# Substitutions in a minibinder against a Clp R domain-containing protein

The target is a Clp R domain-containing protein from Streptomycetaceae.

Target sequence: MSESSTAPRLKPVLGLARIEAERRGDRRIGTDHLLLALMHFPKEPPARALGATLAEGRSAMDAMDRDALRAIGVHLDMPLAPPPTRGNRRLPLNSSARSAVGESKRFADREGKGRRIEPRHLLLALLTARHPDPAADLLSALSLDPDGVRQRLAAT

Starting binder sequence: MSSSEKEIEKLKKKIRKLLEKLAVINLSDSRVPRALLRLARALGDEELEKAARKVEEEFEKEEEEEEQ

All structures and binding effects described here are computed predictions, and experiments might show something different.

## Step 1: D29F

Binder D29, in the loop before helix 2, lies near another acid, target D137. With phenylalanine there, the modelled interaction gets weaker, and the starting design remains the running best. F29 finds no lasting partner, while binder R31 leaves target D137 for D32 and D65. Any relief of repulsion may be outweighed by an unsupported hydrophobic ring.

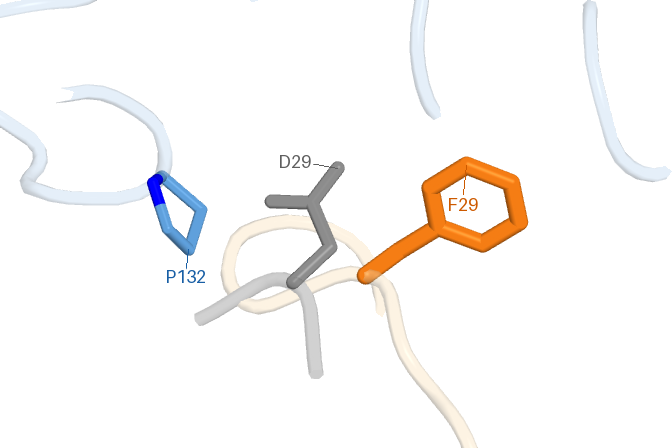
D29F near target P132, with the old side chain in gray, the new one in orange and target residues in blue. Only one of the repeated predictions is pictured each time, with dashes for its possible hydrogen bonds; only those that persist from model to model count as bonds in the text.

## Step 2: E67Y

At the end of helix 3, binder E67 hydrogen-bonds to target S99. Tyrosine leaves predicted affinity essentially unchanged and is not kept. The ring lies against target S95, S96 and S99, apparently an even trade for the hydrogen bond.

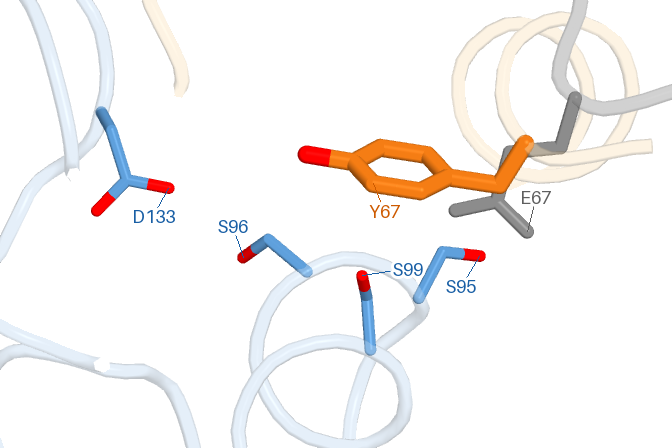
E67Y with target S95, S96, S99 and D133.

## Step 3: L39A/R41Y

In binder helix 2, L39 rests against target L69, L76 and L80, and R41 hydrogen-bonds to the backbone of target G25. The double substitution is favored by the calculation and becomes the running best.

The binder shifts its pose. A39 only grazes the leucines, Y41 lies along target A81, P83 and P84, and binder I15 and L37 reach target V74 and P83, respectively. Aromatic rings sit well on prolines, and the smaller alanine may let the helix settle, but neither substitution can be credited alone.

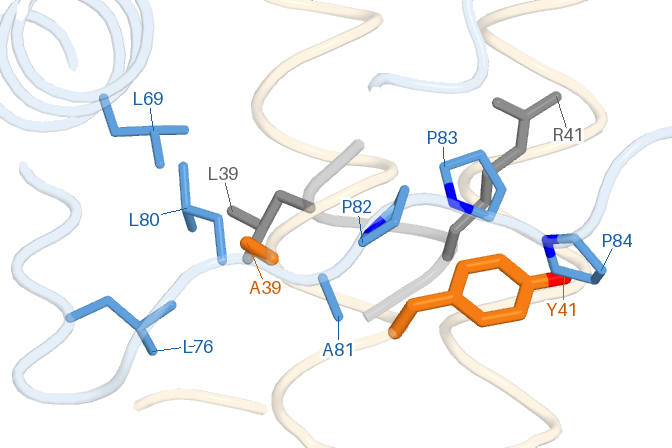
L39A/R41Y with target L69, L76 and L80 through P84.

## Step 4: R34K/R38K

Binder R34, in helix 2, only brushes target D26. One turn along, R38 forms salt bridges with target D26 and D65, hydrogen-bonds to the backbones of R24 and A81, and touches P82. With lysine at both positions, the predicted effect is neutral, so the running best stands.

K34 stays marginal. K38 retains the salt bridges and the main-chain bond to target A81, but loses the R24 bond and the P82 contact. A positive charge on a long side chain seems to supply most of what this site needs.

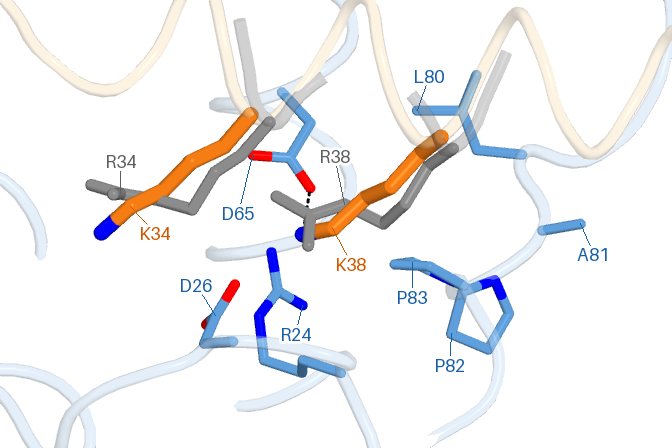
R34K/R38K with target R24, D26, D65 and L80 through P83.

## Step 5: R31E/V32F

Early in helix 2, binder R31 leans on target M64 and A68, while V32 lightly touches target A68 and I72. Predicted affinity decreases sharply with this pair, which is dropped.

E31 keeps contact with target M64 but sits near the like charge of D137. F32 presses against target I72, and binder L18 and L36 lose their hold on that residue. Repulsion, crowding or both could be responsible.

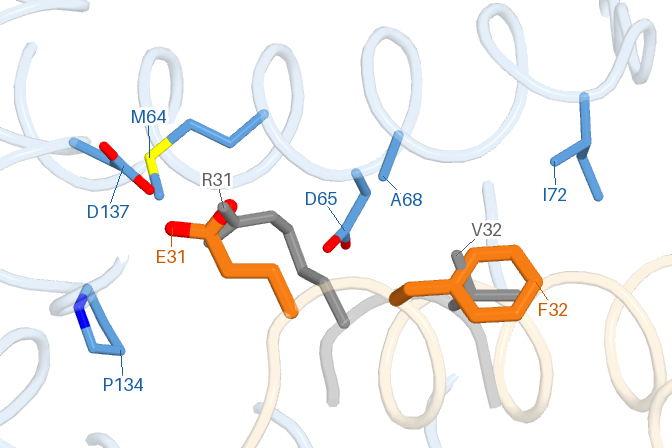
R31E/V32F with target M64, D65, A68, I72, P134 and D137.

## Step 6: L18M/R38E

Binder L18, in helix 1, contacts target I72, and binder R38 pairs with target D26 and D65. The combination is disfavored by the calculation and set aside. M18 still meets I72, whereas E38 loses the salt bridges and brings negative charge close to target D62 and D65. The charge reversal is the likelier cause, though the methionine's share is unknown.

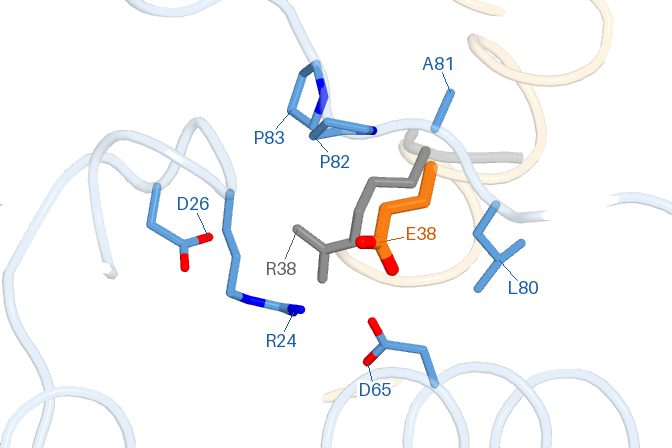
R38E among target R24, D26, D65 and L80 through P83.

## Step 7: R38Y/R53E

This step replaces the salt-bridging binder R38 together with R53, which in helix 3 touches target R86 and lies near target R27. The modelled interaction gets weaker, leaving the running best as it is.

Y38 hydrogen-bonds to target R24 and D26 and spreads over L80 through P83, while E53 forms salt bridges with target R27 and R86. However, binder E56 and E57 lose their bridges to R27 and R86, respectively. E53 may merely take over its neighbors' partners, leaving the lost charge at position 38 uncompensated.

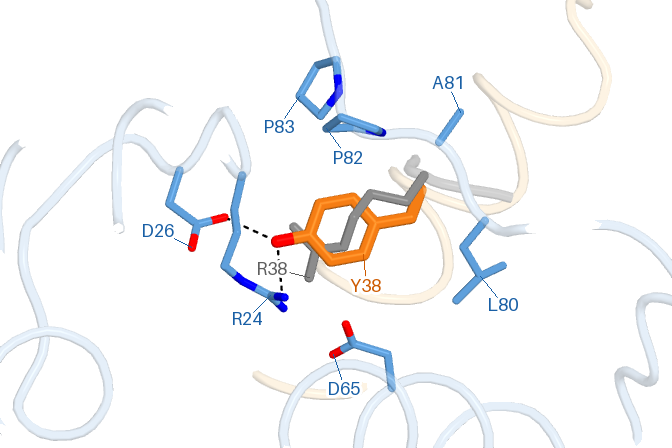
R38Y among target R24, D26, D65 and L80 through P83.

## Step 8: R38V

Here binder R38, which spans target D26 and D65, changes on its own. The predicted effect is strongly negative, and arginine stays. V38 touches only target L80 and P83, and binder A35 and L36 lose contact with target D65 and L69, respectively. Without its polar anchor, helix 2 appears to sit less well.

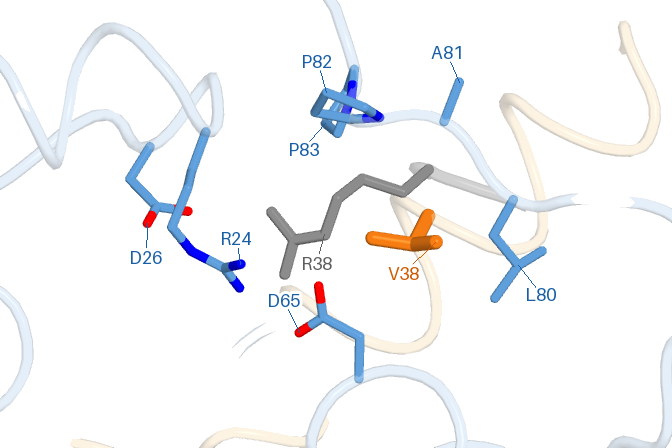
R38V with target R24, D26, D65 and L80 through P83.

## Step 9: L36W

Binder L36, in helix 2, nestles against target L69 and I72. Tryptophan makes the modelled interaction much weaker and is discarded. W36 keeps those partners and adds target V74, but binder L18, A42 and L43 come away from target I72, M78 and L76, respectively. The indole probably wedges apart a patch that leucine already fills.

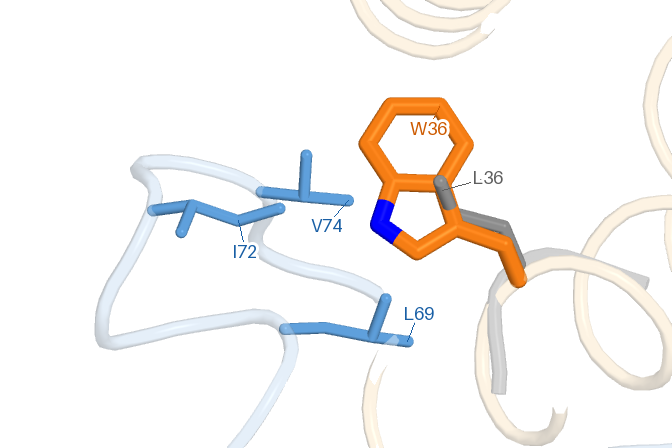
L36W with target L69, I72 and V74.

## Step 10: L18W

Binder L18 meets target I72 from helix 1. Predicted affinity increases with tryptophan, and L18W joins L39A/R41Y in the running best.

W18 both covers target I72 and hydrogen-bonds to its backbone, while binder L11 and K14 gain contact with target L76 and V74, respectively. There seems to be room here for an indole, which offers a broad nonpolar face and an NH donor that a leucine side chain lacks.

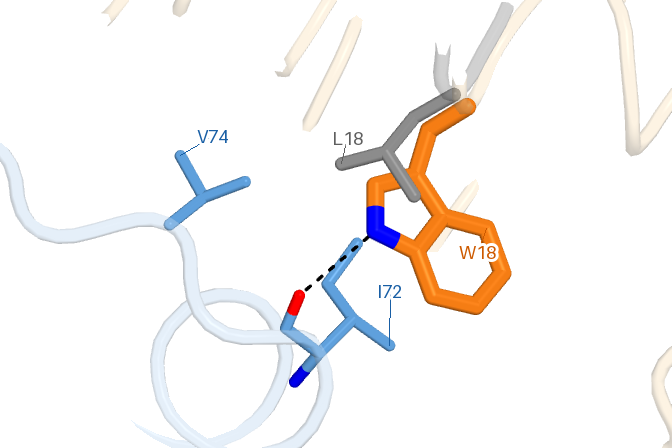
L18W with target I72 and V74.

## Step 11: R31Q/E56R

In the running best, binder R31 touches target M64 and pairs with target D137, while binder E56, in helix 3, pairs with target R27. These substitutions are disfavored by the calculation and are not carried forward.

Q31 hydrogen-bonds to target D65, and R56 forms a salt bridge with target D26. Binder R38, meanwhile, loses its own bridge to D26 and its bond to the target R24 backbone. Competition for D26 may add to the cost of the removed salt bridges, although the two effects cannot be separated.

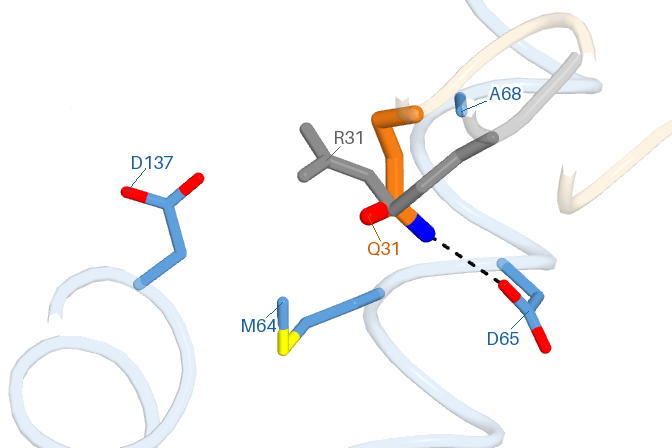
R31Q with target M64, D65, A68 and D137.

## Step 12: E60D

Binder E60, in helix 3, lies against target R27. When it is shortened to aspartate, predicted affinity decreases, so glutamate remains. D60 does form a salt bridge with R27, but binder L37 and A42 lose target P83 and M78. Engaging the shorter acid may pull the binder slightly away from those nonpolar contacts.

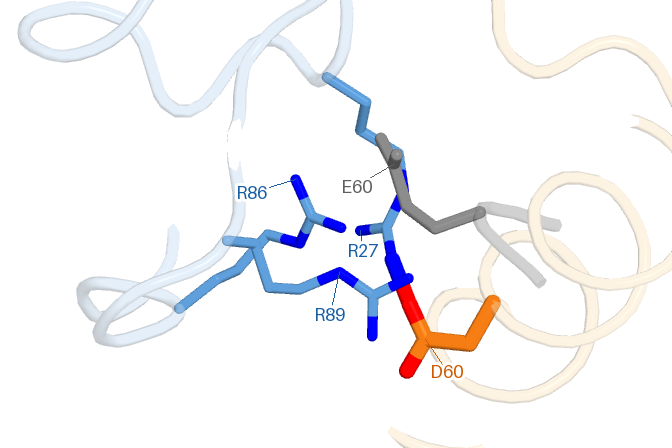
E60D with target R27, R86 and R89, the old binder superimposed on the new pose.

## Step 13: W18N

Binder W18 holds target I72 through both nonpolar contact and a backbone hydrogen bond. The predicted effect of asparagine is negative, and the running best keeps its tryptophan. N18 scarcely reaches I72. Its amide can donate a hydrogen bond too, so the result suggests that reach and surface area matter here.

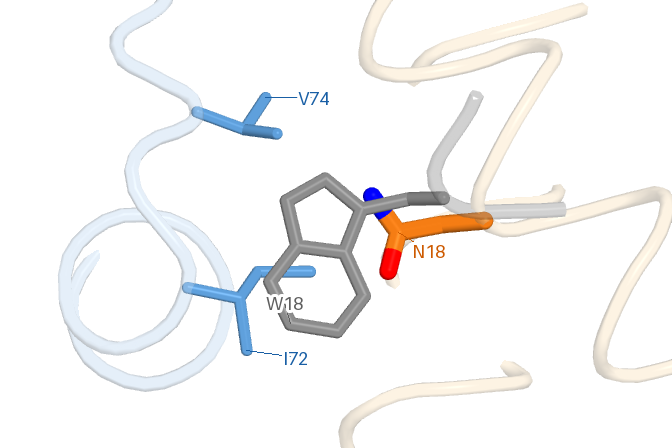
W18N with target I72 and V74.

## Step 14: E57K

From helix 3, binder E57 forms salt bridges with target R27 and R86. Reversing its charge makes the modelled interaction weaker, and the substitution is dropped. K57 has no persistent partner, binder E56 loses its bridge to R27, and even the distant W18 loses its hydrogen bond. A lysine is probably unwelcome opposite these basic target loops.

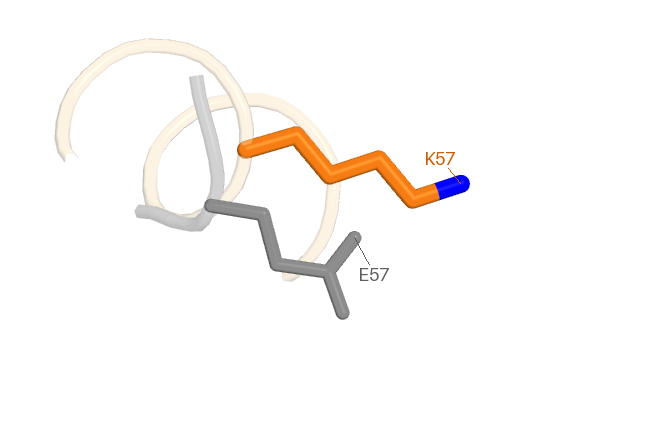
E57K, with the old binder superimposed on the new pose.

## Step 15: R38L

Binder R38, the partner of target D26 and D65, now becomes leucine. The change is strongly disfavored by the calculation and is not kept. L38 touches target D65, L80 and P83 without any of arginine's polar bonds, and binder A35, L36 and Y41 each lose contacts. As with valine, nonpolar surface seems unable to replace a positive charge between the acids.

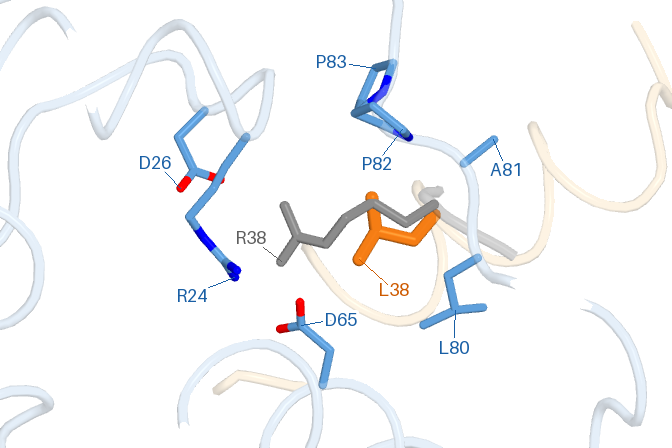
R38L with target R24, D26, D65 and L80 through P83.

## Step 16: R34K/E67A

Binder R34 makes only glancing contact with target D26, and binder E67 touches and hydrogen-bonds to target S95. With both replaced, the modelled interaction gets stronger, giving a new running best.

K34 and A67 hardly engage the target. Elsewhere, binder V32 gains target A68, and binder E60 pairs with target R27 and touches R28, while binder E57 and E64 lose salt bridges to those arginines. These contacts do not clearly explain the gain or show which substitution supplies it.

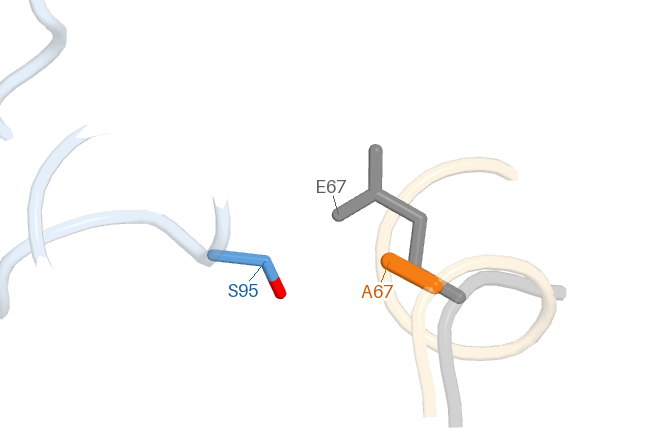
E67A beside target S95.

## Step 17: S28G

Binder S28, in the loop before helix 2, has no stable contact with the target. Predicted affinity increases with glycine, which enters the running best. G28 has no steady partner either, but binder R31 switches from target D137 to D32 and D65. Glycine may ease the turn into the helix. The same switch accompanies the disfavored D29F, however, so it cannot by itself explain the result.

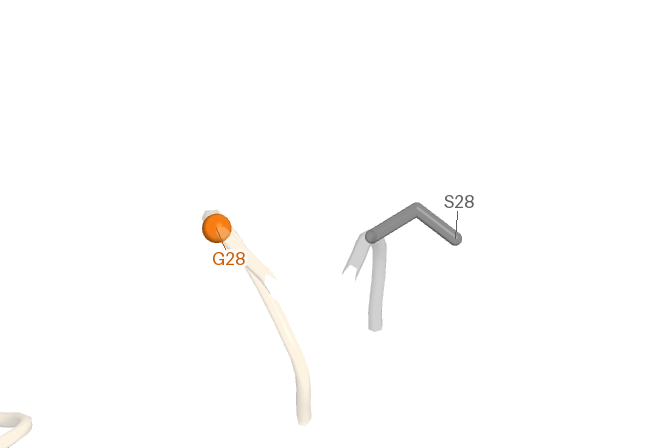
S28G, with the old binder superimposed on the new pose.

## The design with L18W/S28G/R34K/L39A/R41Y/E67A

The overall best design carries these six substitutions. Its modelled interaction is far stronger than that of the starting design, and its interface is predicted with confidence.

Final binder sequence: MSSSEKEIEKLKKKIRKWLEKLAVINLGDSRVPKALLRAAYALGDEELEKAARKVEEEFEKEEEEEAQ

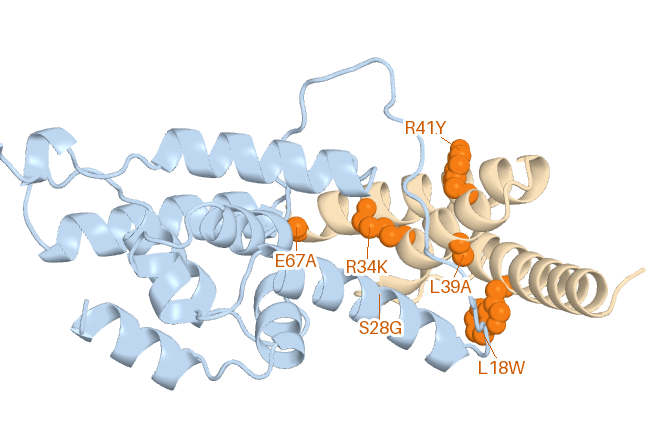
The final complex, with the target in pale blue, the binder in pale orange and side chains that differ from the start as orange spheres.

## What this target wants from a binder

The predictions favor a long, positively charged side chain at binder position 38, between target D26 and D65. Arginine serves, and lysine appears tolerated. Valine and leucine are strongly disfavored, and pairs containing glutamate or tyrosine here also lose ground. Binder R31 reaches nearby acids and seems worth keeping, though it is only replaced alongside other substitutions.

The target's nonpolar stretch from L69 to P84 calls for matched sizes. The calculation favors tryptophan at binder position 18, against target I72, but leucine over tryptophan at 36. It also favors a small A39 together with an aromatic Y41 on the target's prolines.

Binder helix 3 is predicted to do best with glutamates at 56, 57 and 60, facing target R27, R28 and R86, with the clearest evidence against lysine at 57 and aspartate at 60. In the binder loop, glycine is favored at 28 and phenylalanine is disfavored at 29. Across the interface, the predictions argue against gaining a local contact at the expense of those that neighboring residues already make.